Our target is a RelE/ParE family toxin from a type II toxin-antitoxin system of Inhella sp., or possibly one domain of it. The site is a helical surface where leucines and a tyrosine lie among charged and polar side chains. The binder is a nanobody of 113 residues, numbered sequentially along the chain rather than by an antibody scheme.

The target sequence: MSSAQGGFQVSYTRQAQDDLLRLYDFLLARARHSEDLARAQEVIDQLREHVERRLSQTPHLYRHPLGNPHLRELVVAAPGAGYVALYDITDSRKVTVIAVRHQLEDDYL

The starting nanobody: EVQLVESGGGVVQPGGSLRLSCVASRISVSSIATAWYRQTPGNQRDWLATITRRGRLFYADSVKGRFTVSRDNAKNTVYLQMNSLRPEDTALYYCRDGVTGYWGQGTLVTVSS

In silico complex, binder last:
Amino acid sequence: MSSAQGGFQVSYTRQAQDDLLRLYDFLLARARHSEDLARAQEVIDQLREHVERRLSQTPHLYRHPLGNPHLRELVVAAPGAGYVALYDITDSRKVTVIAVRHQLEDDYL
Amino acid sequence: EVQLVESGGGVVQPGGSLRLSCVASRISVSSIATAWYRQTPGNQRDWLATITRRGRLFYADSVKGRFTVSRDNAKNTVYLQMNSLRPEDTALYYCRDGVTGYWGQGTLVTVSS
Repeated sequence: MSSAQGGFQVSYTRQAQDDLLRLYDFLLARARHSEDLARAQEVIDQLREHVERRLSQTPHLYRHPLGNPHLRELVVAAPGAGYVALYDITDSRKVTVIAVRHQLEDDYL
Repeated sequence: EVQLVESGGGVVQPGGSLRLSCVASRISVSSIATAWYRQTPGNQRDWLATITRRGRLFYADSVKGRFTVSRDNAKNTVYLQMNSLRPEDTALYYCRDGVTGYWGQGTLVTVSS
């Protein structure tokens, strides 16, 4: 069966919200000038927009992580970085984002 | 759901001062970055200042030296202290958590003689 049509409601778990806060804090910690703040905000806004647009419309486009057939990953390109959203299709109308990470883990440390 | 609510706007004469409050619910202000914006009719919102989660402060050139951001974790509130106000500071003022992306209703500041 082809990908599902639009109309899924996208929500975030508390862990996914905390991940977004952590990713934003990491970008802001590296900021030197006010222009860096605008770029950091753009990264987060585009990340949320991309995740919500893709998962509301075609959540069945997926890659399962090895060893977990119930979870899916969406790779998101944002200005200057790549991110991965881990999600579950919880029913025919709902998608839940469970976690979000930078594709290069050492950038967080 | 996370909310940031602005208050403290009013009418003030040029050269006057006003302190705006941004009260958070369902999240600690110590866990987020909070930014202040303002908007005049027909224009996009202008960024003014940011306090990061770690307490670093950034200001737009237009308000540097006149506006100060502070945070009171016990009251879960971020403040914008505005001094030496000018007529061009007349606007609707917003605070925002950069992650949730929500905009509140704002608080109106009018500077007029």

Every structure and every effect on binding here is a computer prediction, not a measurement.

At the start, the nanobody's CDR1 rests on the target's Leu21 and Tyr24, while CDR2 covers Leu28 and Leu37 and forms salt bridges to Asp25. CDR3 lies against the target's Leu20, Leu21 and Tyr24 and makes polar contacts with Gln41, Asp45 and Arg48. This design is the current lead as we begin.

## D97A

When D97A is introduced into the current lead, predicted binding is greatly weakened. The binder's Asp97, in CDR3, only grazes the target's Leu21, yet with alanine there the complex cannot be modelled reliably. The contacts don't explain this; perhaps the aspartate helps shape the loop. We keep it.

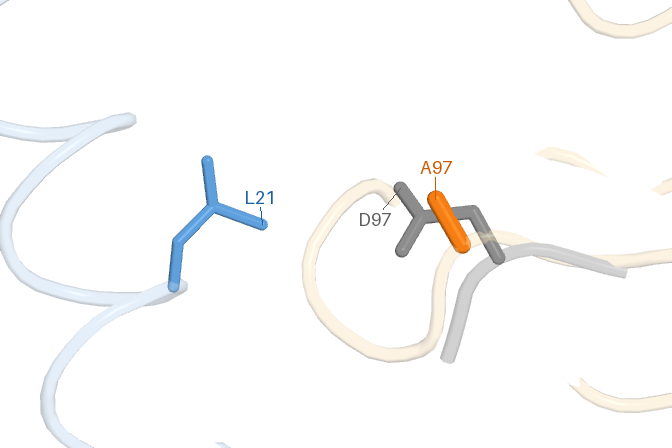
D97A beside the target's Leu21, with the old side chain in gray, the new one in orange and the target in blue. These views use one predicted model apiece and draw its polar contacts as dashes; only those that persist from model to model count as bonds in the text.

## G98Y

Consider G98Y. Relative to the current lead, predicted affinity drops sharply. The binder's Gly98, also in CDR3, hydrogen-bonds through its backbone to the target's Gln41. The mutant finds no dependable binding position, which suggests that a ring is too large where the main chain runs so close to the target. Glycine stays.

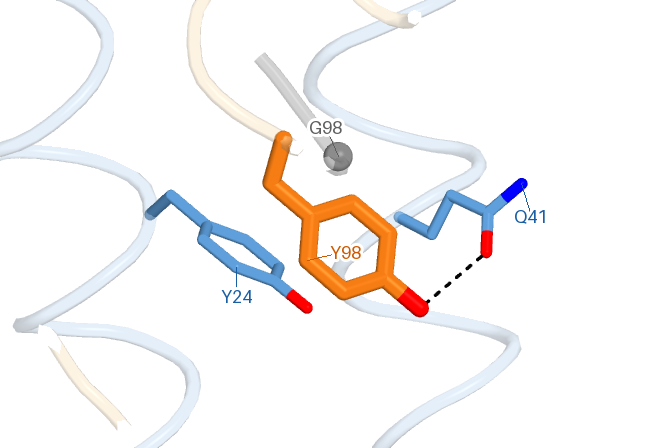
G98Y with the target's Tyr24 and Gln41.

## G98Y+T100F

Of the two, the current lead and G98Y+T100F, the better predicted binder is the lead, by far. The binder's Thr100 only brushes the target's Arg48, and putting phenylalanine there does not restore a credible complex. Since G98Y is so damaging alone, we learn little about T100F, and we keep neither.

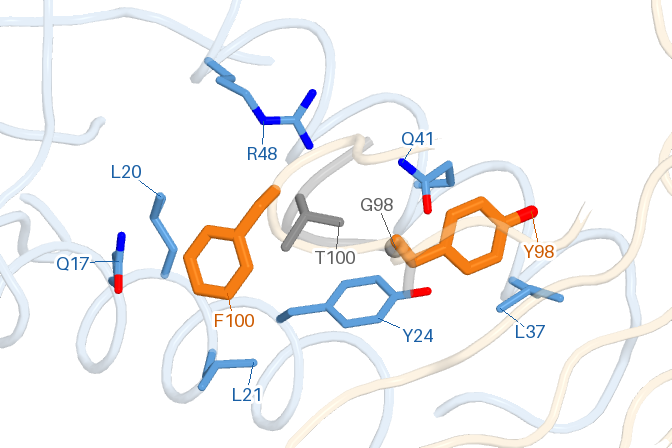
G98Y+T100F with target residues including Leu21, Tyr24, Gln41 and Arg48.

## F58T

I'd call F58T a heavy loser for predicted binding. The binder's Phe58, in CDR2, lies against the target's Ala31, His33 and Leu37. With threonine, the placement of the nanobody becomes uncertain, presumably because a short, polar side chain cannot cover the same surface. The lead stands.

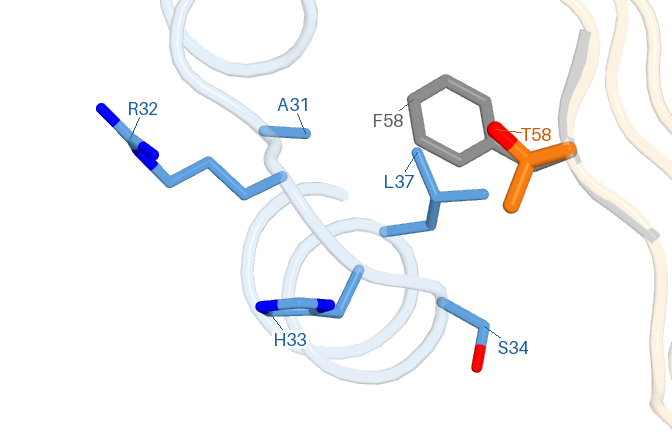
F58T laid onto the earlier design's pose, with the target's Ala31, His33 and Leu37 among the residues shown.

## F58Y

Predicted engagement of the target by the F58Y mutant strengthens. Tyrosine keeps the ring and adds a hydroxyl, and the nanobody shifts: the ring leaves the target's Ala31 and His33 and packs on Leu28 and Leu37.

In the binder's framework, Tyr37 now packs on and hydrogen-bonds to the target's Gln41, and Trp47 trades the target's Ser34 for Ala38. The binder's Ile32 and Thr52 lose their packing on the target's Leu21 and Leu28, respectively. The gain may come from this whole reseating, since the new hydroxyl has no evident partner. F58Y becomes the current lead.

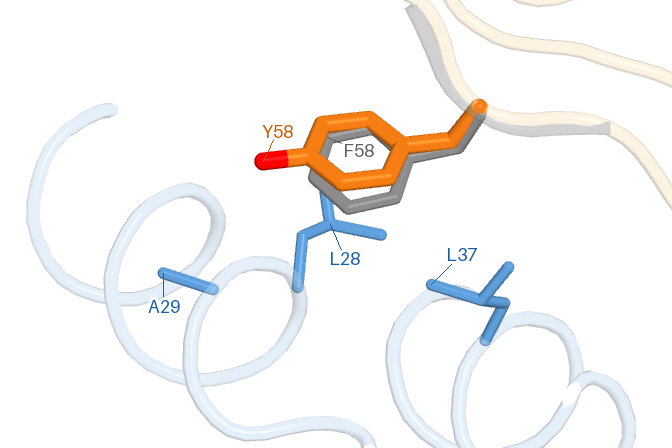
F58Y with the target's Leu28, Ala29 and Leu37, the old binder laid onto the new pose.

## S31N

When S31N goes into the current lead, predicted binding is essentially unchanged. The binder's Ser31, in CDR1, skims the target's Leu21, and asparagine skims both Leu21 and Arg14. Neither takes a real hold, so this looks like the rim of the interface. We stay with serine.

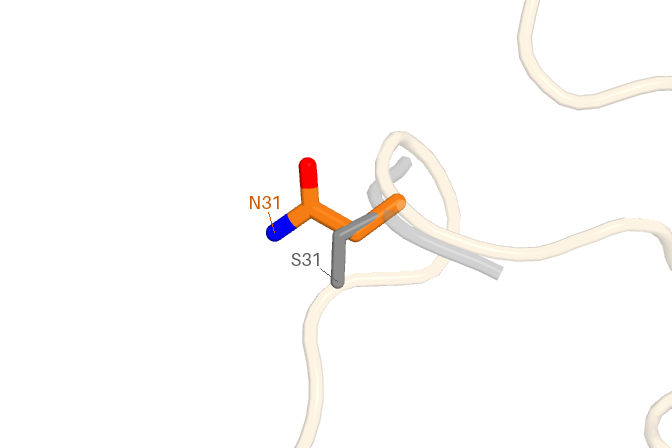
S31N, with no target residue close enough to be drawn.

## R96Q+V99R

Consider R96Q+V99R, both in CDR3. Predicted affinity falls far below that of the current lead, and no trustworthy pose emerges. In the lead, the binder's Arg96 forms a salt bridge with the target's Asp45, although it sits near the like charge of Arg48. The binder's Val99 packs on the target's Leu20, Leu21, Tyr24 and Ile44, and its backbone hydrogen-bonds to Arg48.

Glutamine gives up the charge pair, and the new arginine brings a long, charged chain to a hydrophobic patch. Either could be responsible, and we keep neither.

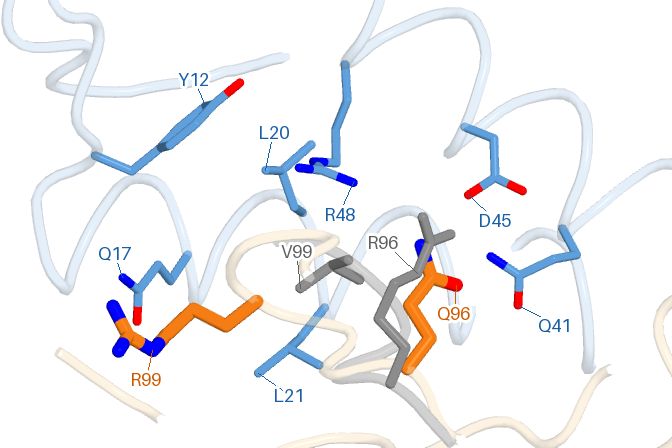
R96Q+V99R laid onto the earlier design's pose, with target residues including Leu20, Leu21, Asp45 and Arg48.

## T50F

Between the current lead and T50F, the lead is predicted to bind much better. The binder's Thr50, in CDR2, both packs on and hydrogen-bonds to the target's Tyr24. Phenylalanine has no hydroxyl for that bond and needs much more room, which may be why the mutant has no convincing fit. Threonine remains.

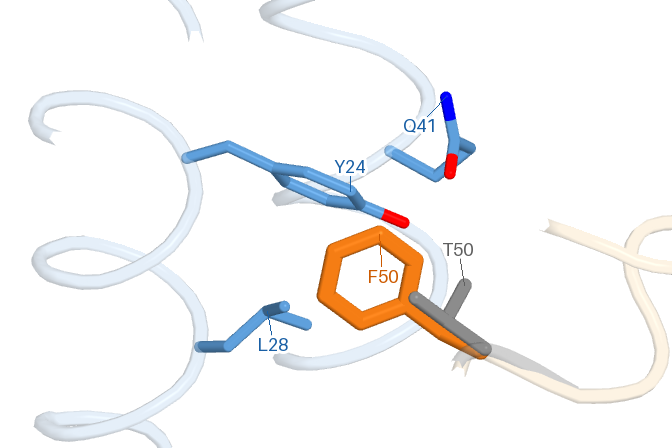
T50F laid onto the earlier design's pose, with the target's Tyr24, Leu28 and Gln41.

## Y58K

I'd call Y58K a major loss for predicted binding. The binder's Tyr58 offers a broad, flat face to the target's Leu28 and Leu37. Lysine is flexible and charged, probably a poor partner for leucines, and the mutant cannot be placed with confidence. We keep tyrosine.

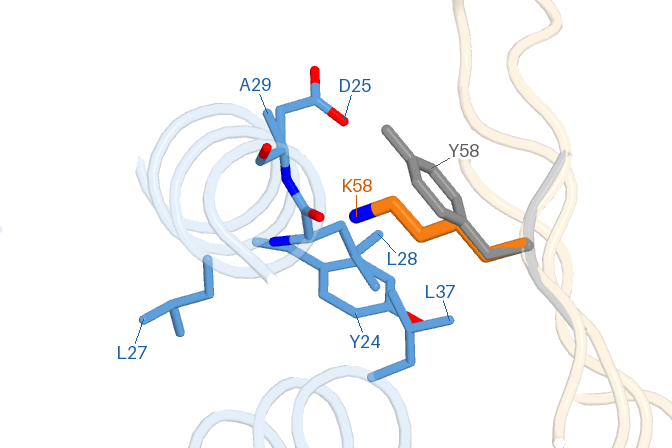
Y58K laid onto the earlier design's pose, with target residues including Leu28 and Leu37.

## Y58R+Y59R

Predicted engagement by the Y58R+Y59R mutant falls away steeply, leaving no reliable complex. Along with the ring on the target's leucines, we remove the binder's Tyr59, which only lightly meets the target's Ser34 and Leu37. The lysine result makes position 58 the natural suspect, but this pair cannot separate the effects. The lead is unchanged.

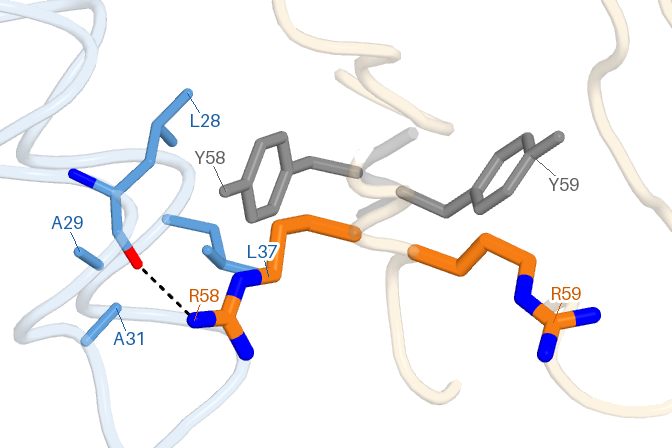
Y58R+Y59R with the target's Leu28, Ala29, Ala31 and Leu37.

## G98A

When G98A is introduced into the current lead, predicted binding improves. The binder's Ala98 keeps glycine's backbone hydrogen bond to the target's Gln41 and adds packing on Tyr24. Recall the tyrosine we tried here, albeit on the starting design: there seems to be room for a methyl group but not a ring. G98A joins F58Y in the current lead.

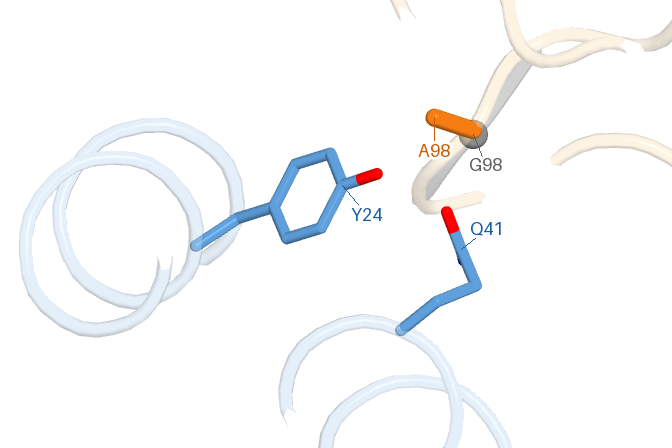
G98A with the target's Tyr24 and Gln41.

## V99A+G101Q

Consider V99A+G101Q. Relative to the current lead, predicted affinity rises. Valine at binder position 99 packs on the target's Leu20, Leu21, Tyr24 and Ile44; alanine keeps only Leu21, but takes over a backbone hydrogen bond to Arg48 from the binder's Gly101. The new Gln101 packs along the target's Arg48 and hydrogen-bonds to the backbone of Asp45.

Elsewhere, the binder's Asp61 gains a backbone hydrogen bond to the target's Ser34, and its Arg96 packs on Gln41, while its Tyr37 lets go of Gln41 and Asp45. Perhaps the smaller residue lets CDR3 settle so that glutamine can reach, but the credit belongs to the pair. Both enter the current lead.

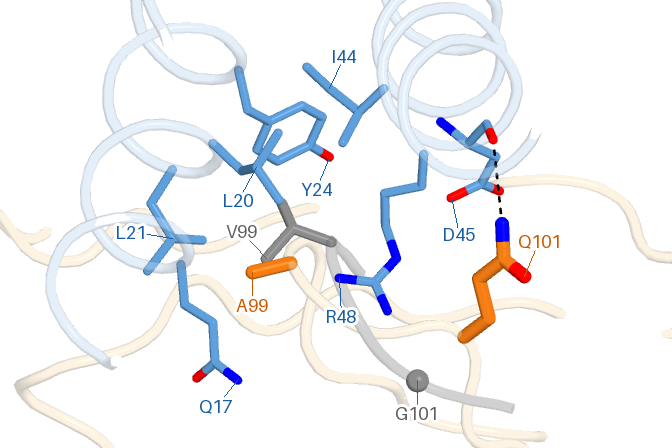
V99A+G101Q with target residues including Leu21, Ile44, Asp45 and Arg48.

## R56N

Of the current lead and R56N, neither is the better predicted binder. Position 56, in the binder's CDR2, makes no lasting contact with the target as arginine or asparagine. The binder's Arg53 loses a salt bridge to the target's Asp18, apparently at little cost. We leave Arg56 in place.

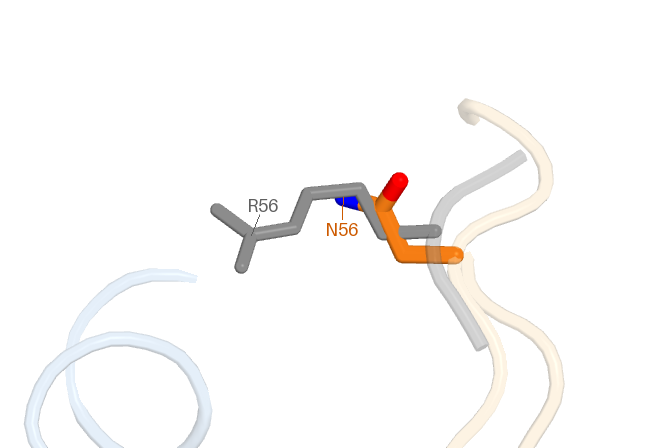
R56N, with no target residue near enough to show.

## R96H

I'd call R96H a severe setback for predicted binding. The binder's Arg96 packs on the target's Gln41 and pairs with Asp45. Histidine is shorter and mostly uncharged, so it probably cannot replace that salt bridge, and the mutant has no well-defined pose. This fits the earlier loss with R96Q+V99R. Arginine stays.

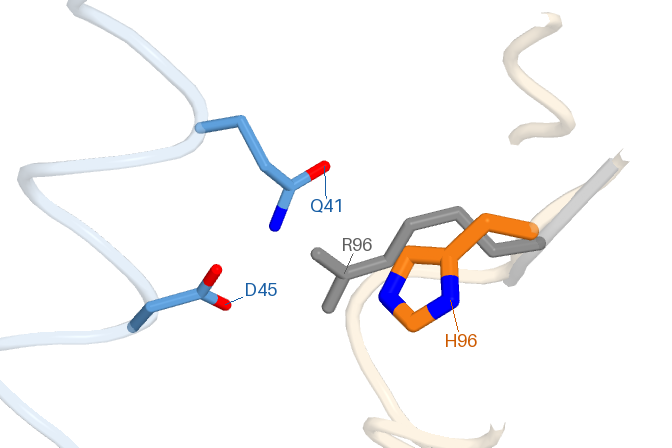
R96H laid onto the earlier design's pose, with the target's Gln41 and Asp45.

## Y58F+Q101G

Predicted engagement by the Y58F+Q101G mutant weakens greatly. Both positions return to their starting residues. The binder's Phe58 still packs on the target's Leu28 and Leu37, but Gly101 loses glutamine's hold on Asp45 and Arg48.

The binder's Tyr37 and Trp47 now pack on the target's Gln41 in place of Arg96, and its Asp61 swaps a backbone hydrogen bond to Ser34 for a side-chain one. Losing glutamine is the more visible damage, but phenylalanine also ranked below tyrosine earlier, so both may contribute. We keep neither.

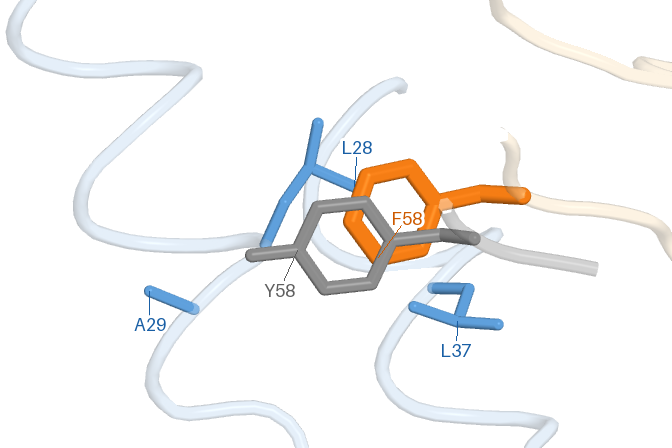
The Y58F mutation of this pair, with the target's Leu28, Ala29 and Leu37.

## Y58I

When Y58I goes into the current lead, predicted binding is much weaker. Isoleucine still packs on the target's Leu28 and Leu37. The binder's Asp61 again changes how it bonds to the target's Ser34, and Arg53 loses the target's Asp18, though that loss was tolerated with R56N. The contacts don't fully explain so large a drop; a branched chain may fit less well than a flat ring. Tyrosine stays.

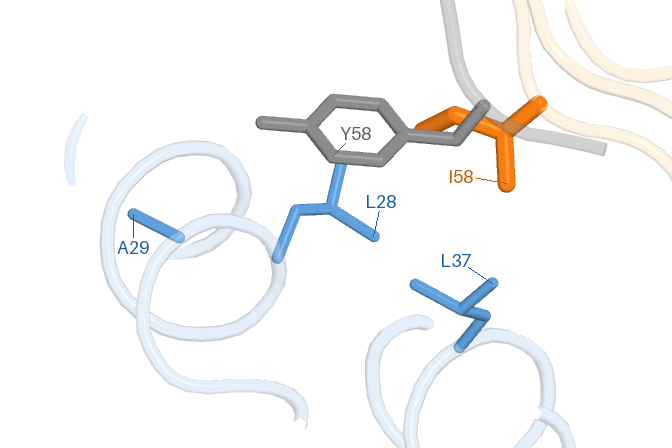
Y58I with the target's Leu28, Ala29 and Leu37.

## What this target wants

The best design overall carries F58Y+G98A+V99A+G101Q. It is predicted to bind far better than the starting nanobody, with a confidently modelled interface.

Its sequence: EVQLVESGGGVVQPGGSLRLSCVASRISVSSIATAWYRQTPGNQRDWLATITRRGRLYYADSVKGRFTVSRDNAKNTVYLQMNSLRPEDTALYYCRDAATQYWGQGTLVTVSS

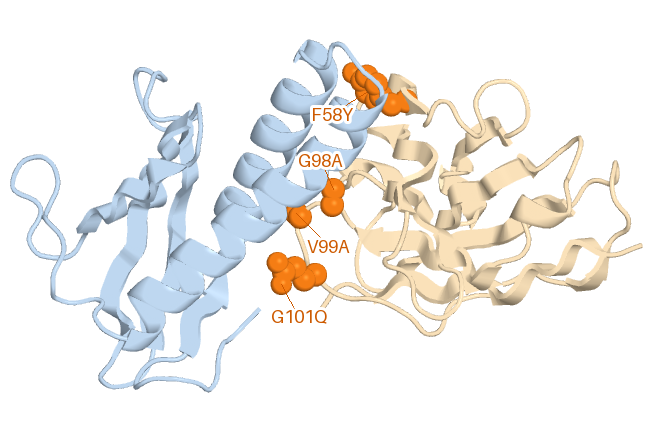
The whole final complex, with the target in pale blue, the binder in pale orange and the side chains that differ from the start as orange spheres.

The predictions favor tyrosine at binder position 58, over the target's Leu28 and Leu37, and a small hydrogen-bonding side chain, threonine, at position 50 against the target's Tyr24. Around them, the binder's Ala33 meets Tyr24, its Trp47 covers Leu37 and Ala38, its Asp61 holds Ser34, and its Arg53 pairs with Asp18 and Asp25, although these binder positions are never varied.

In CDR3, they favor a long, positive arginine at 96 for the target's Asp45, aspartate at 97, and alanine at 98 against the target's Tyr24. They also favor alanine at 99 together with glutamine at 101, which reaches the target's Asp45 and Arg48.

They argue against bulky rings at binder positions 50 and 98, against small, branched or positively charged replacements at 58, and against giving up Arg96 or Asp97. The swaps tried at 31 and 56 make little difference to predicted binding.